Engineer: The target is an MmcQ/YjbR family DNA-binding protein: MADWYDVARIAAALPETDEQTPRTWRVRKKRIAWERPLRKADLAALGADAPTGDILGVRVSDEGVKLALVADDPAVYFTTPHFDGYPIVLIRLAAIEPDELEELVTEAWLTQAPATLVEKFLADVQ

The starting nanobody, numbered sequentially rather than by an antibody scheme, is: QVQLVESGGGLVQPGGSLRLSCAASGFLFSVYFMYWVRQAPGKGPEWLSHMDPTETLKKYTDSVKGRFTISRDNAKNTLYLQMNSLKPDDTAVYYCVAERVLQPNYYYWGQGTQVTVSS

Computed backbone of the complex, before any changes:
Amino acid sequence: MADWYDVARIAAALPETDEQTPRTWRVRKKRIAWERPLRKADLAALGADAPTGDILGVRVSDEGVKLALVADDPAVYFTTPHFDGYPIVLIRLAAIEPDELEELVTEAWLTQAPATLVEKFLADVQ
Amino acid sequence: QVQLVESGGGLVQPGGSLRLSCAASGFLFSVYFMYWVRQAPGKGPEWLSHMDPTETLKKYTDSVKGRFTISRDNAKNTLYLQMNSLKPDDTAVYYCVAERVLQPNYYYWGQGTQVTVSS
């Protein structure tokens, strides 16, 4: 099971990724992962099904990927009407395994980082 | 858990072609470096080719360059190796291998598929 320490550790391994605002991670200026508690409108929309505990928002490559994640593992992944049409998935942080979290945050970074930074990083880790 | 299942091997005559597939599951395929490695009887593993997560960067060892083409389809979680102009020296077990970007040099191996090039 993952926690905020795991998110910070994973983000620290990705180039030019920082946490200048607490529990908000950006590659350069682009947000890839952040603490996203449910707001009043989200709670109203989800009703009795609203998840509790810590919630992480993560950028994904497109809305299709978001919907596939939610369909494949609704105990971990969910969304709200606020995010309809946006490539962002919500994660129940206590329900995701650290290795799965690393994969998801890495893909967010690969999607949002400039192409030249991605190419340099992938060449360097080999 | 990472699962890699190779298929498409078999017996082929010299000069022939085969296409190998590697079906991946249990991990986010799009964030892995993917490799083809072969091992001939009595020899060590030979790392033939790989692709990075972006589907564009491809590398080949000299012995297969120009004859083999690696590709991946991240939407289908599948890695491919098109093998043309096969030679008896290409006889080996061919393995699909995965390496996670943030855990370099930690490799997950498939069970392999046999390729035999013989008259």
């Amino acid at each position: 099971m993952a926690d905020w320490y795991d998110v910070a550790r994973i983000a620290a391994a990705l180039p030019e990724t920082d946490e200048q605002t607490p529990r908000t991670w950006r590659v350069r200026k682009k947000r890839i992962a952040w603490e996203r508690p449910l707001r009043k409108a989200d709670l109203a929309a989800l009703g009795a099904d609203a998840p509790t505990g810590d919630i992480l928002g993560v950028r994904v490559s497109d809305e299709g990927v978001k919907l596939a994640l939610v369909a494949d593992d609704p105990a971990v992944y969910f969304t709200t009407p606020h995010f309809d049409g946006y490539p962002i998935v919500l994660i129940r942080l206590a329900a995701i395994e650290p290795d799965e979290l690393e994969e998801l945050v890495t893909e967010a970074w690969l999607t949002q980082a400039p192409a030249t930074l991605v190419e340099k990083f992938l060449a360097d880790v080999q | 858990q990472v699962q890699l299942v190779e298929s498409g091997g078999g017996l082929v005559q010299p000069g022939g072609s085969l296409r190998l597939s590697c079906a991946a599951s249990g991990f986010l395929f799009s964030v892995y470096f993917m490799y083809w490695v072969r091992q001939a009887p009595g020899k060590g593993p030979e790392w033939l080719s790989h692709m990075d997560p972006t589907e564009t960067l491809k590398k080949y060892t000299d012995s297969v360059k120009g004859r083999f083409t690696i590709s991946r389809d991240n939407a289908k979680n599948t890695l491919y190796l098109q093998m043309n102009s096969l030679k008896p020296d290409d006889t080996a077990v061919y393995y699909c291998v995965a390496e996670r970007v943030l855990q370099p040099n930690y490799y997950y191996w498939g069970q392999g598929t046999q390729v035999t090039v013989s008259s």

How does it sit?

Analyst: Against a mostly helical surface. Binder CDR1 meets the target's acidic E103 and E107, while binder R100 forms salt bridges with target D99 and E102. Binder F33, V101 and L102 cover hydrophobic target residues, including F121 and L122. All structures and outcomes here are computed, with no experimental check. Each mutation is made on the template, the best design so far.

Engineer: The first trial is F to L at position 27, where the binder grazes target E103. What is the expected affinity change?

Analyst: A predicted increase, so this becomes the template. L27 still only grazes E103, but binder Q103 gains a hydrogen bond to target D99, suggesting an indirect effect.

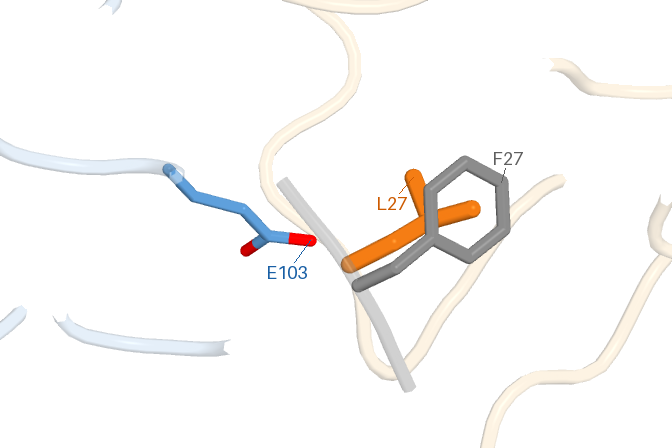
F to L at position 27 beside target E103, with the old side chain gray, the new one orange and target residues blue. Each close-up shows one of several predicted models, with close polar atoms joined by dashes; some don't hold up in repeat predictions, and the text doesn't count them.

Engineer: Binder L28 rests against target E103, L104 and E107, its backbone hydrogen-bonded to E103. Will L to I at position 28 strengthen engagement?

Analyst: No, predicted binding is about as strong, and the template stays. Isoleucine keeps those contacts, though binder Q103 loses its bond to target D99.

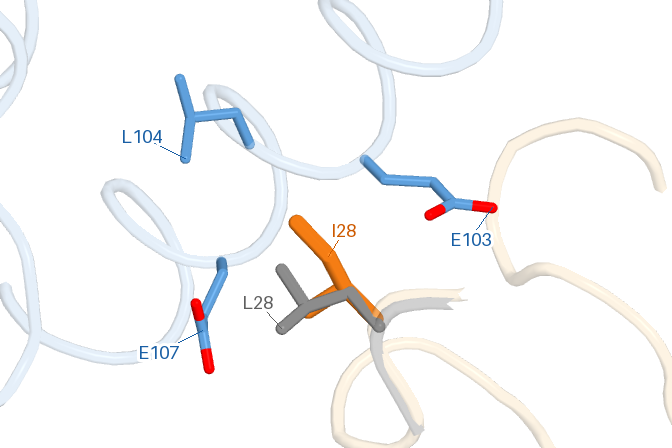
L to I at position 28, with target E103, L104 and E107.

Engineer: Explain briefly how L to P at position 27, that light contact with target E103, changes binding.

Analyst: It erodes predicted binding. Proline touches target L69 instead, and binder L28 loses its backbone bond to target E103 and its contact with E107. The rigid ring probably distorts the loop.

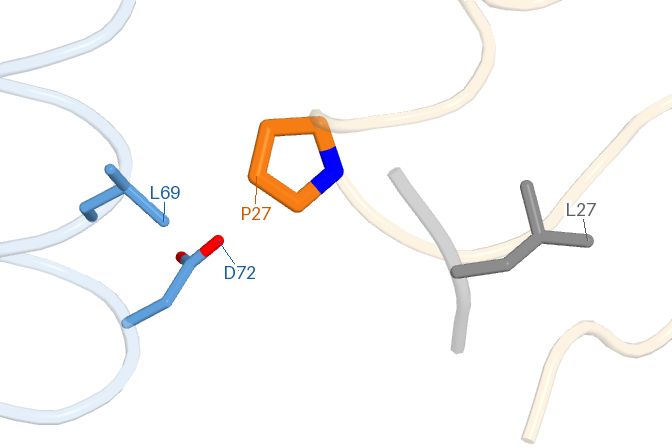
L to P at position 27, the old binder overlaid on the new pose, with target L69 and D72.

Engineer: Binder E55, in CDR2, has no lasting target contact. Would E to G at position 55 raise or lower binding?

Analyst: Raise it, the model predicts, and G55 joins the template. Glycine makes no lasting contact either, so contacts don't explain this. Shedding negative charge may help against an acidic target.

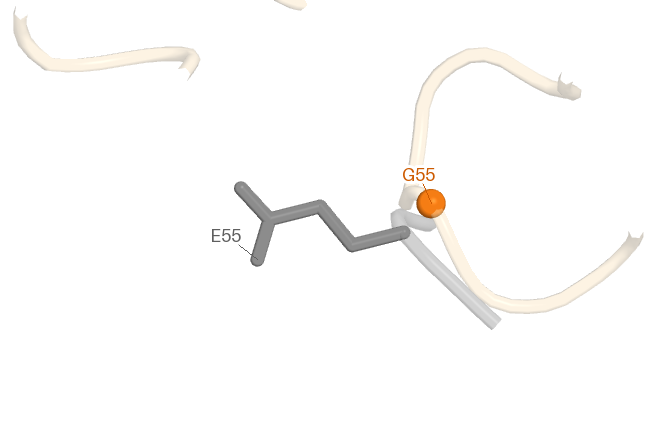
E to G at position 55, with no target residue near enough to draw.

Engineer: What affinity change is expected from L to R at position 28, where leucine lies against target E103, L104 and E107?

Analyst: None to speak of is predicted, so leucine stays. Arginine keeps the contacts and adds a salt bridge to target E107. Binder R100 and Q103 lose hydrogen bonds as R100 gains other contacts, so the changes may cancel.

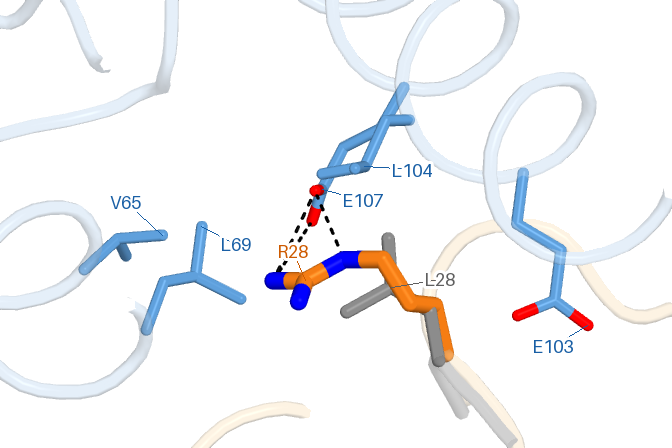
L to R at position 28, with target residues including E103, L104 and E107.

Engineer: Now L to I at position 28 again, against the same target residues but with binder G55 present. Does it engage more strongly?

Analyst: No, less strongly in this prediction. Isoleucine retains the contacts and binder R100 gains a salt bridge to target D99, leaving the decline unexplained. A mutation's outcome may depend on its template.

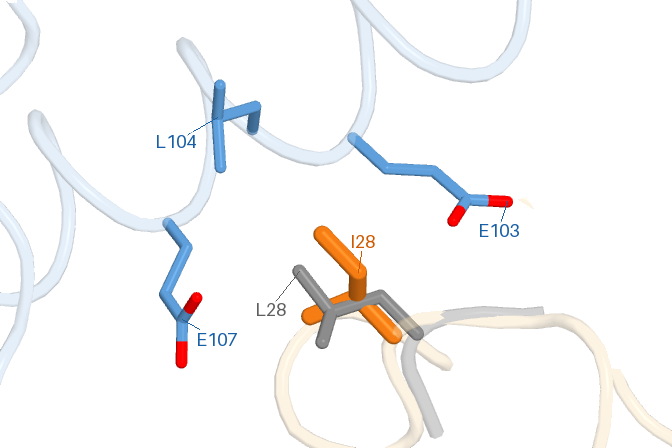
L to I at position 28 on the G55 template, with target E103, L104 and E107.

Engineer: Binder F33 lies across target L122, V125 and Q126. How does F to V at position 33 change binding?

Analyst: It sharply erodes predicted binding. Valine holds none of those contacts, and binder V101 loses target T106 and L122. Valine is probably too short to span this patch.

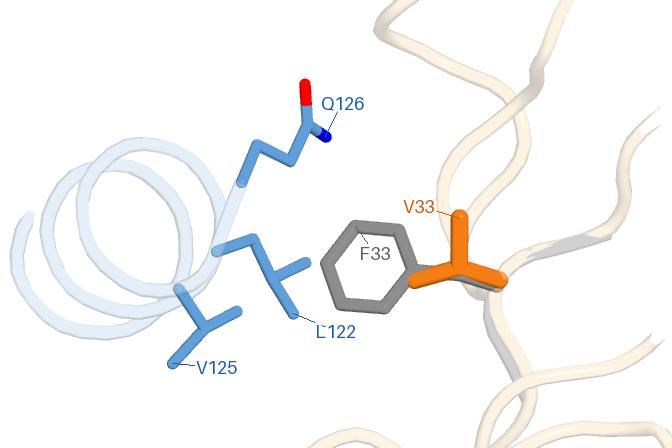
F to V at position 33, with target L122, V125 and Q126.

Engineer: Binder L102 nestles among target A13, L14, E102 and F121. Would L to I at position 102 raise or lower binding?

Analyst: Lower it greatly, by the prediction. Isoleucine touches target E102 and T106 but loses A13, L14 and F121. Branching nearer the backbone likely keeps it out of that hydrophobic pocket.

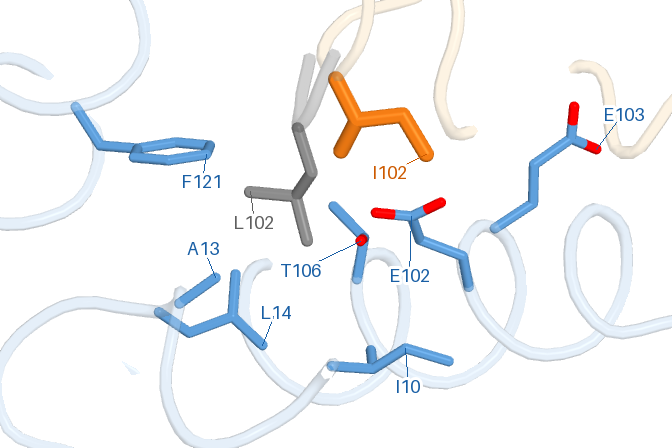
L to I at position 102, with target residues including A13, L14, E102, T106 and F121.

Engineer: Binder E99 makes no persistent target contact. What is the expected affinity change for E to R at position 99?

Analyst: A computed increase, and R99 enters the template. It hydrogen-bonds to the backbone of target V125. Binder L57 gains target L122 and A123, while binder R100 shifts its bonding among the acidic residues. Arginine's reach and positive charge plausibly both help.

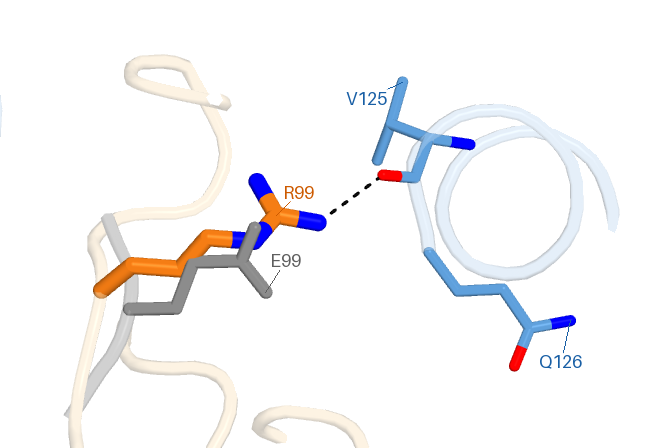
E to R at position 99, with target V125 and Q126.

Engineer: Will F to L at position 33, replacing the ring over target L122, V125 and Q126, tighten binding?

Analyst: No, modelled binding weakens. Leucine keeps only Q126, and binder V101 again loses target T106 and L122. New CDR2 contacts apparently cannot compensate.

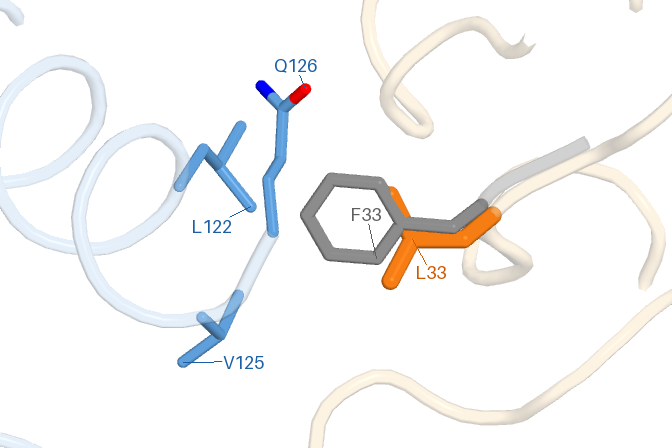
F to L at position 33, with target L122, V125 and Q126.

Engineer: Binder T54 just brushes target V118 and L122. What does T to W at position 54 do?

Analyst: It erodes predicted binding. Tryptophan presses against target A115, V118, E119 and L122, while binder R100 loses packing with target E102. The bulk may nudge the binder out of its seat.

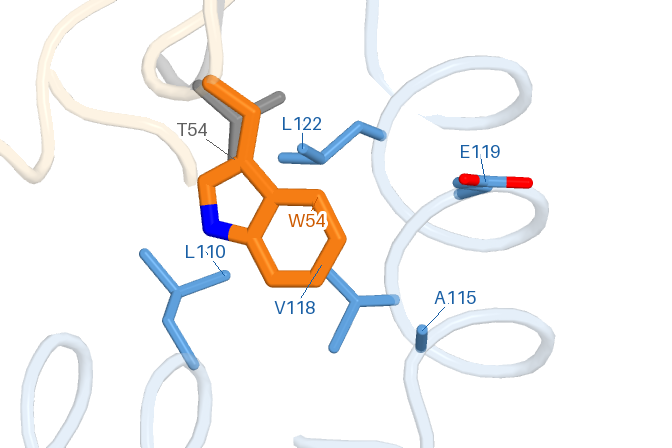
T to W at position 54, with target residues including A115, V118, E119 and L122.

Engineer: Would F to M at position 33, over target L122, V125 and Q126, raise or lower binding?

Analyst: Lower it, the model suggests. Methionine keeps only V125, and binder V101 gains that residue but loses target T106 and L122. As with valine and leucine, the missing ring seems to cost both coverage and support for V101.

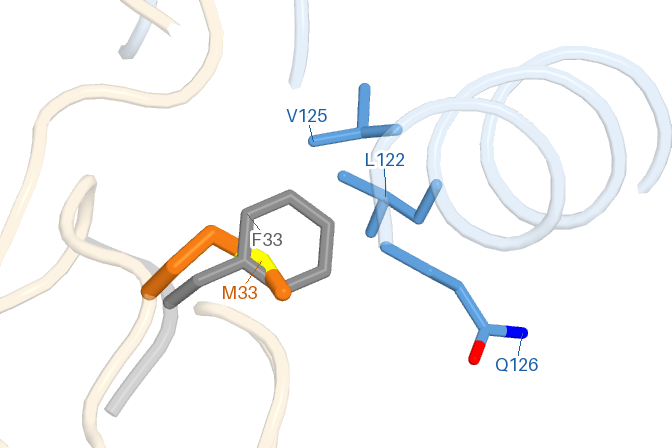
F to M at position 33, with target L122, V125 and Q126.

Engineer: Binder S30 hydrogen-bonds to target E107. What affinity change is expected from S to H at position 30?

Analyst: A predicted decrease. Histidine keeps the bond and adds packing against E107, so the contacts offer no explanation.

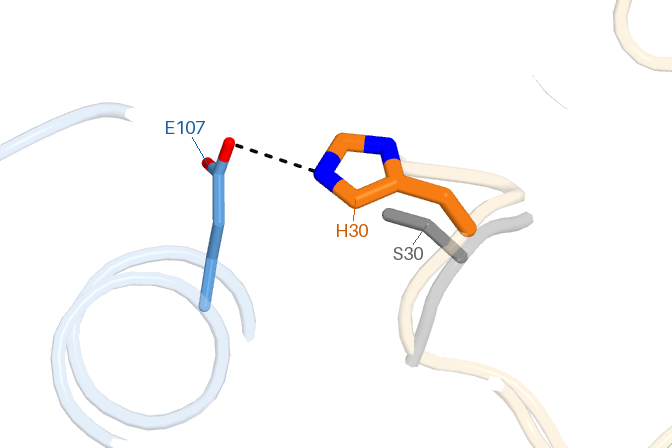
S to H at position 30, with target E107.

Engineer: Will Y in place of L at position 28, against target E103, L104 and E107, engage more strongly?

Analyst: No, less strongly as modelled. Tyrosine keeps those contacts and reaches target L69, but binder L57 trades target L122 for Q126, and binder V101 loses target T106. The ring may shift the pose.

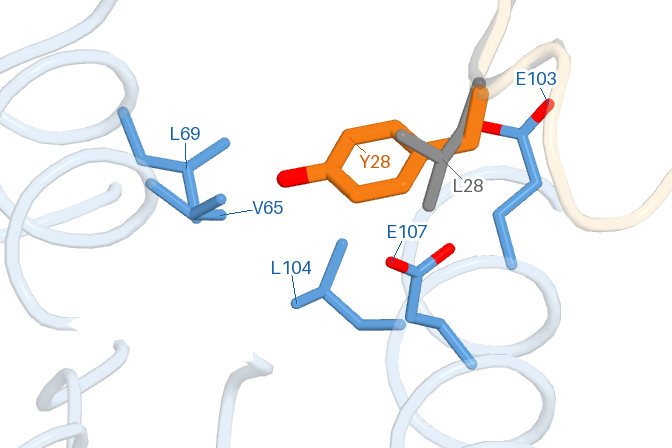
L to Y at position 28, with target residues including L69, E103, L104 and E107.

Engineer: How does L to F at position 102, among target A13, L14, E102 and F121, change binding?

Analyst: It severely erodes predicted binding. Phenylalanine touches the same residues, but binder L57, R100 and V101 lose packing with target L122, E102 and T106 respectively, despite gains elsewhere. Together with isoleucine, this suggests a pocket selective for shape.

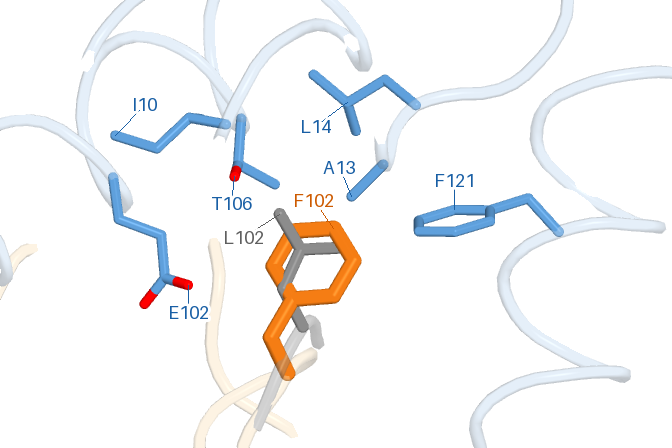
L to F at position 102, with target residues including A13, L14, E102 and F121.

Engineer: Which design is best overall?

Analyst: The one carrying binder L27, G55 and R99: QVQLVESGGGLVQPGGSLRLSCAASGLLFSVYFMYWVRQAPGKGPEWLSHMDPTGTLKKYTDSVKGRFTISRDNAKNTLYLQMNSLKPDDTAVYYCVARRVLQPNYYYWGQGTQVTVSS

Its predicted binding is far better than the start's, and its modelled interface is confident.

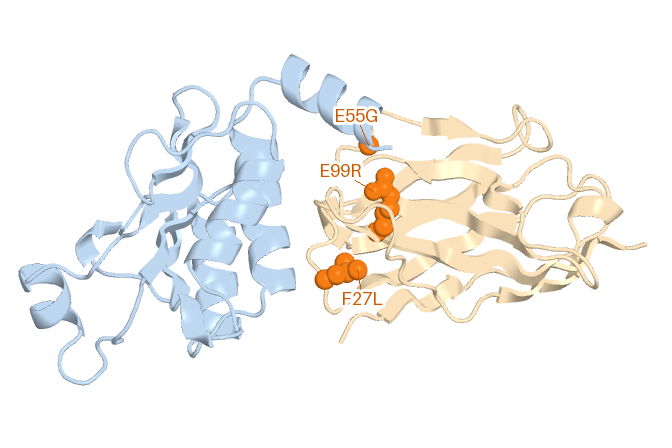
The final complex, target pale blue and binder pale orange, with changed side chains as orange spheres.

Engineer: So what does this target want?

Analyst: The predictions favor binder F33's aromatic ring over target L122 and V125, supported by V101, and leucine at binder 102 beside target A13, L14 and F121. Along the acidic helix, they favor keeping binder L28's backbone bond and Y32 at target E103, small polar S30 at target E107, and positive R100 at target D99 and E102.

The predicted gains come from positions that initially make little contact: leucine at 27, and glycine at 55 and arginine at 99, both replacing glutamates. The predictions argue against proline at 27, smaller aliphatic residues or methionine at 33, reshaping 102, and bulky rings at 28, 30 or 54, even where those add contacts.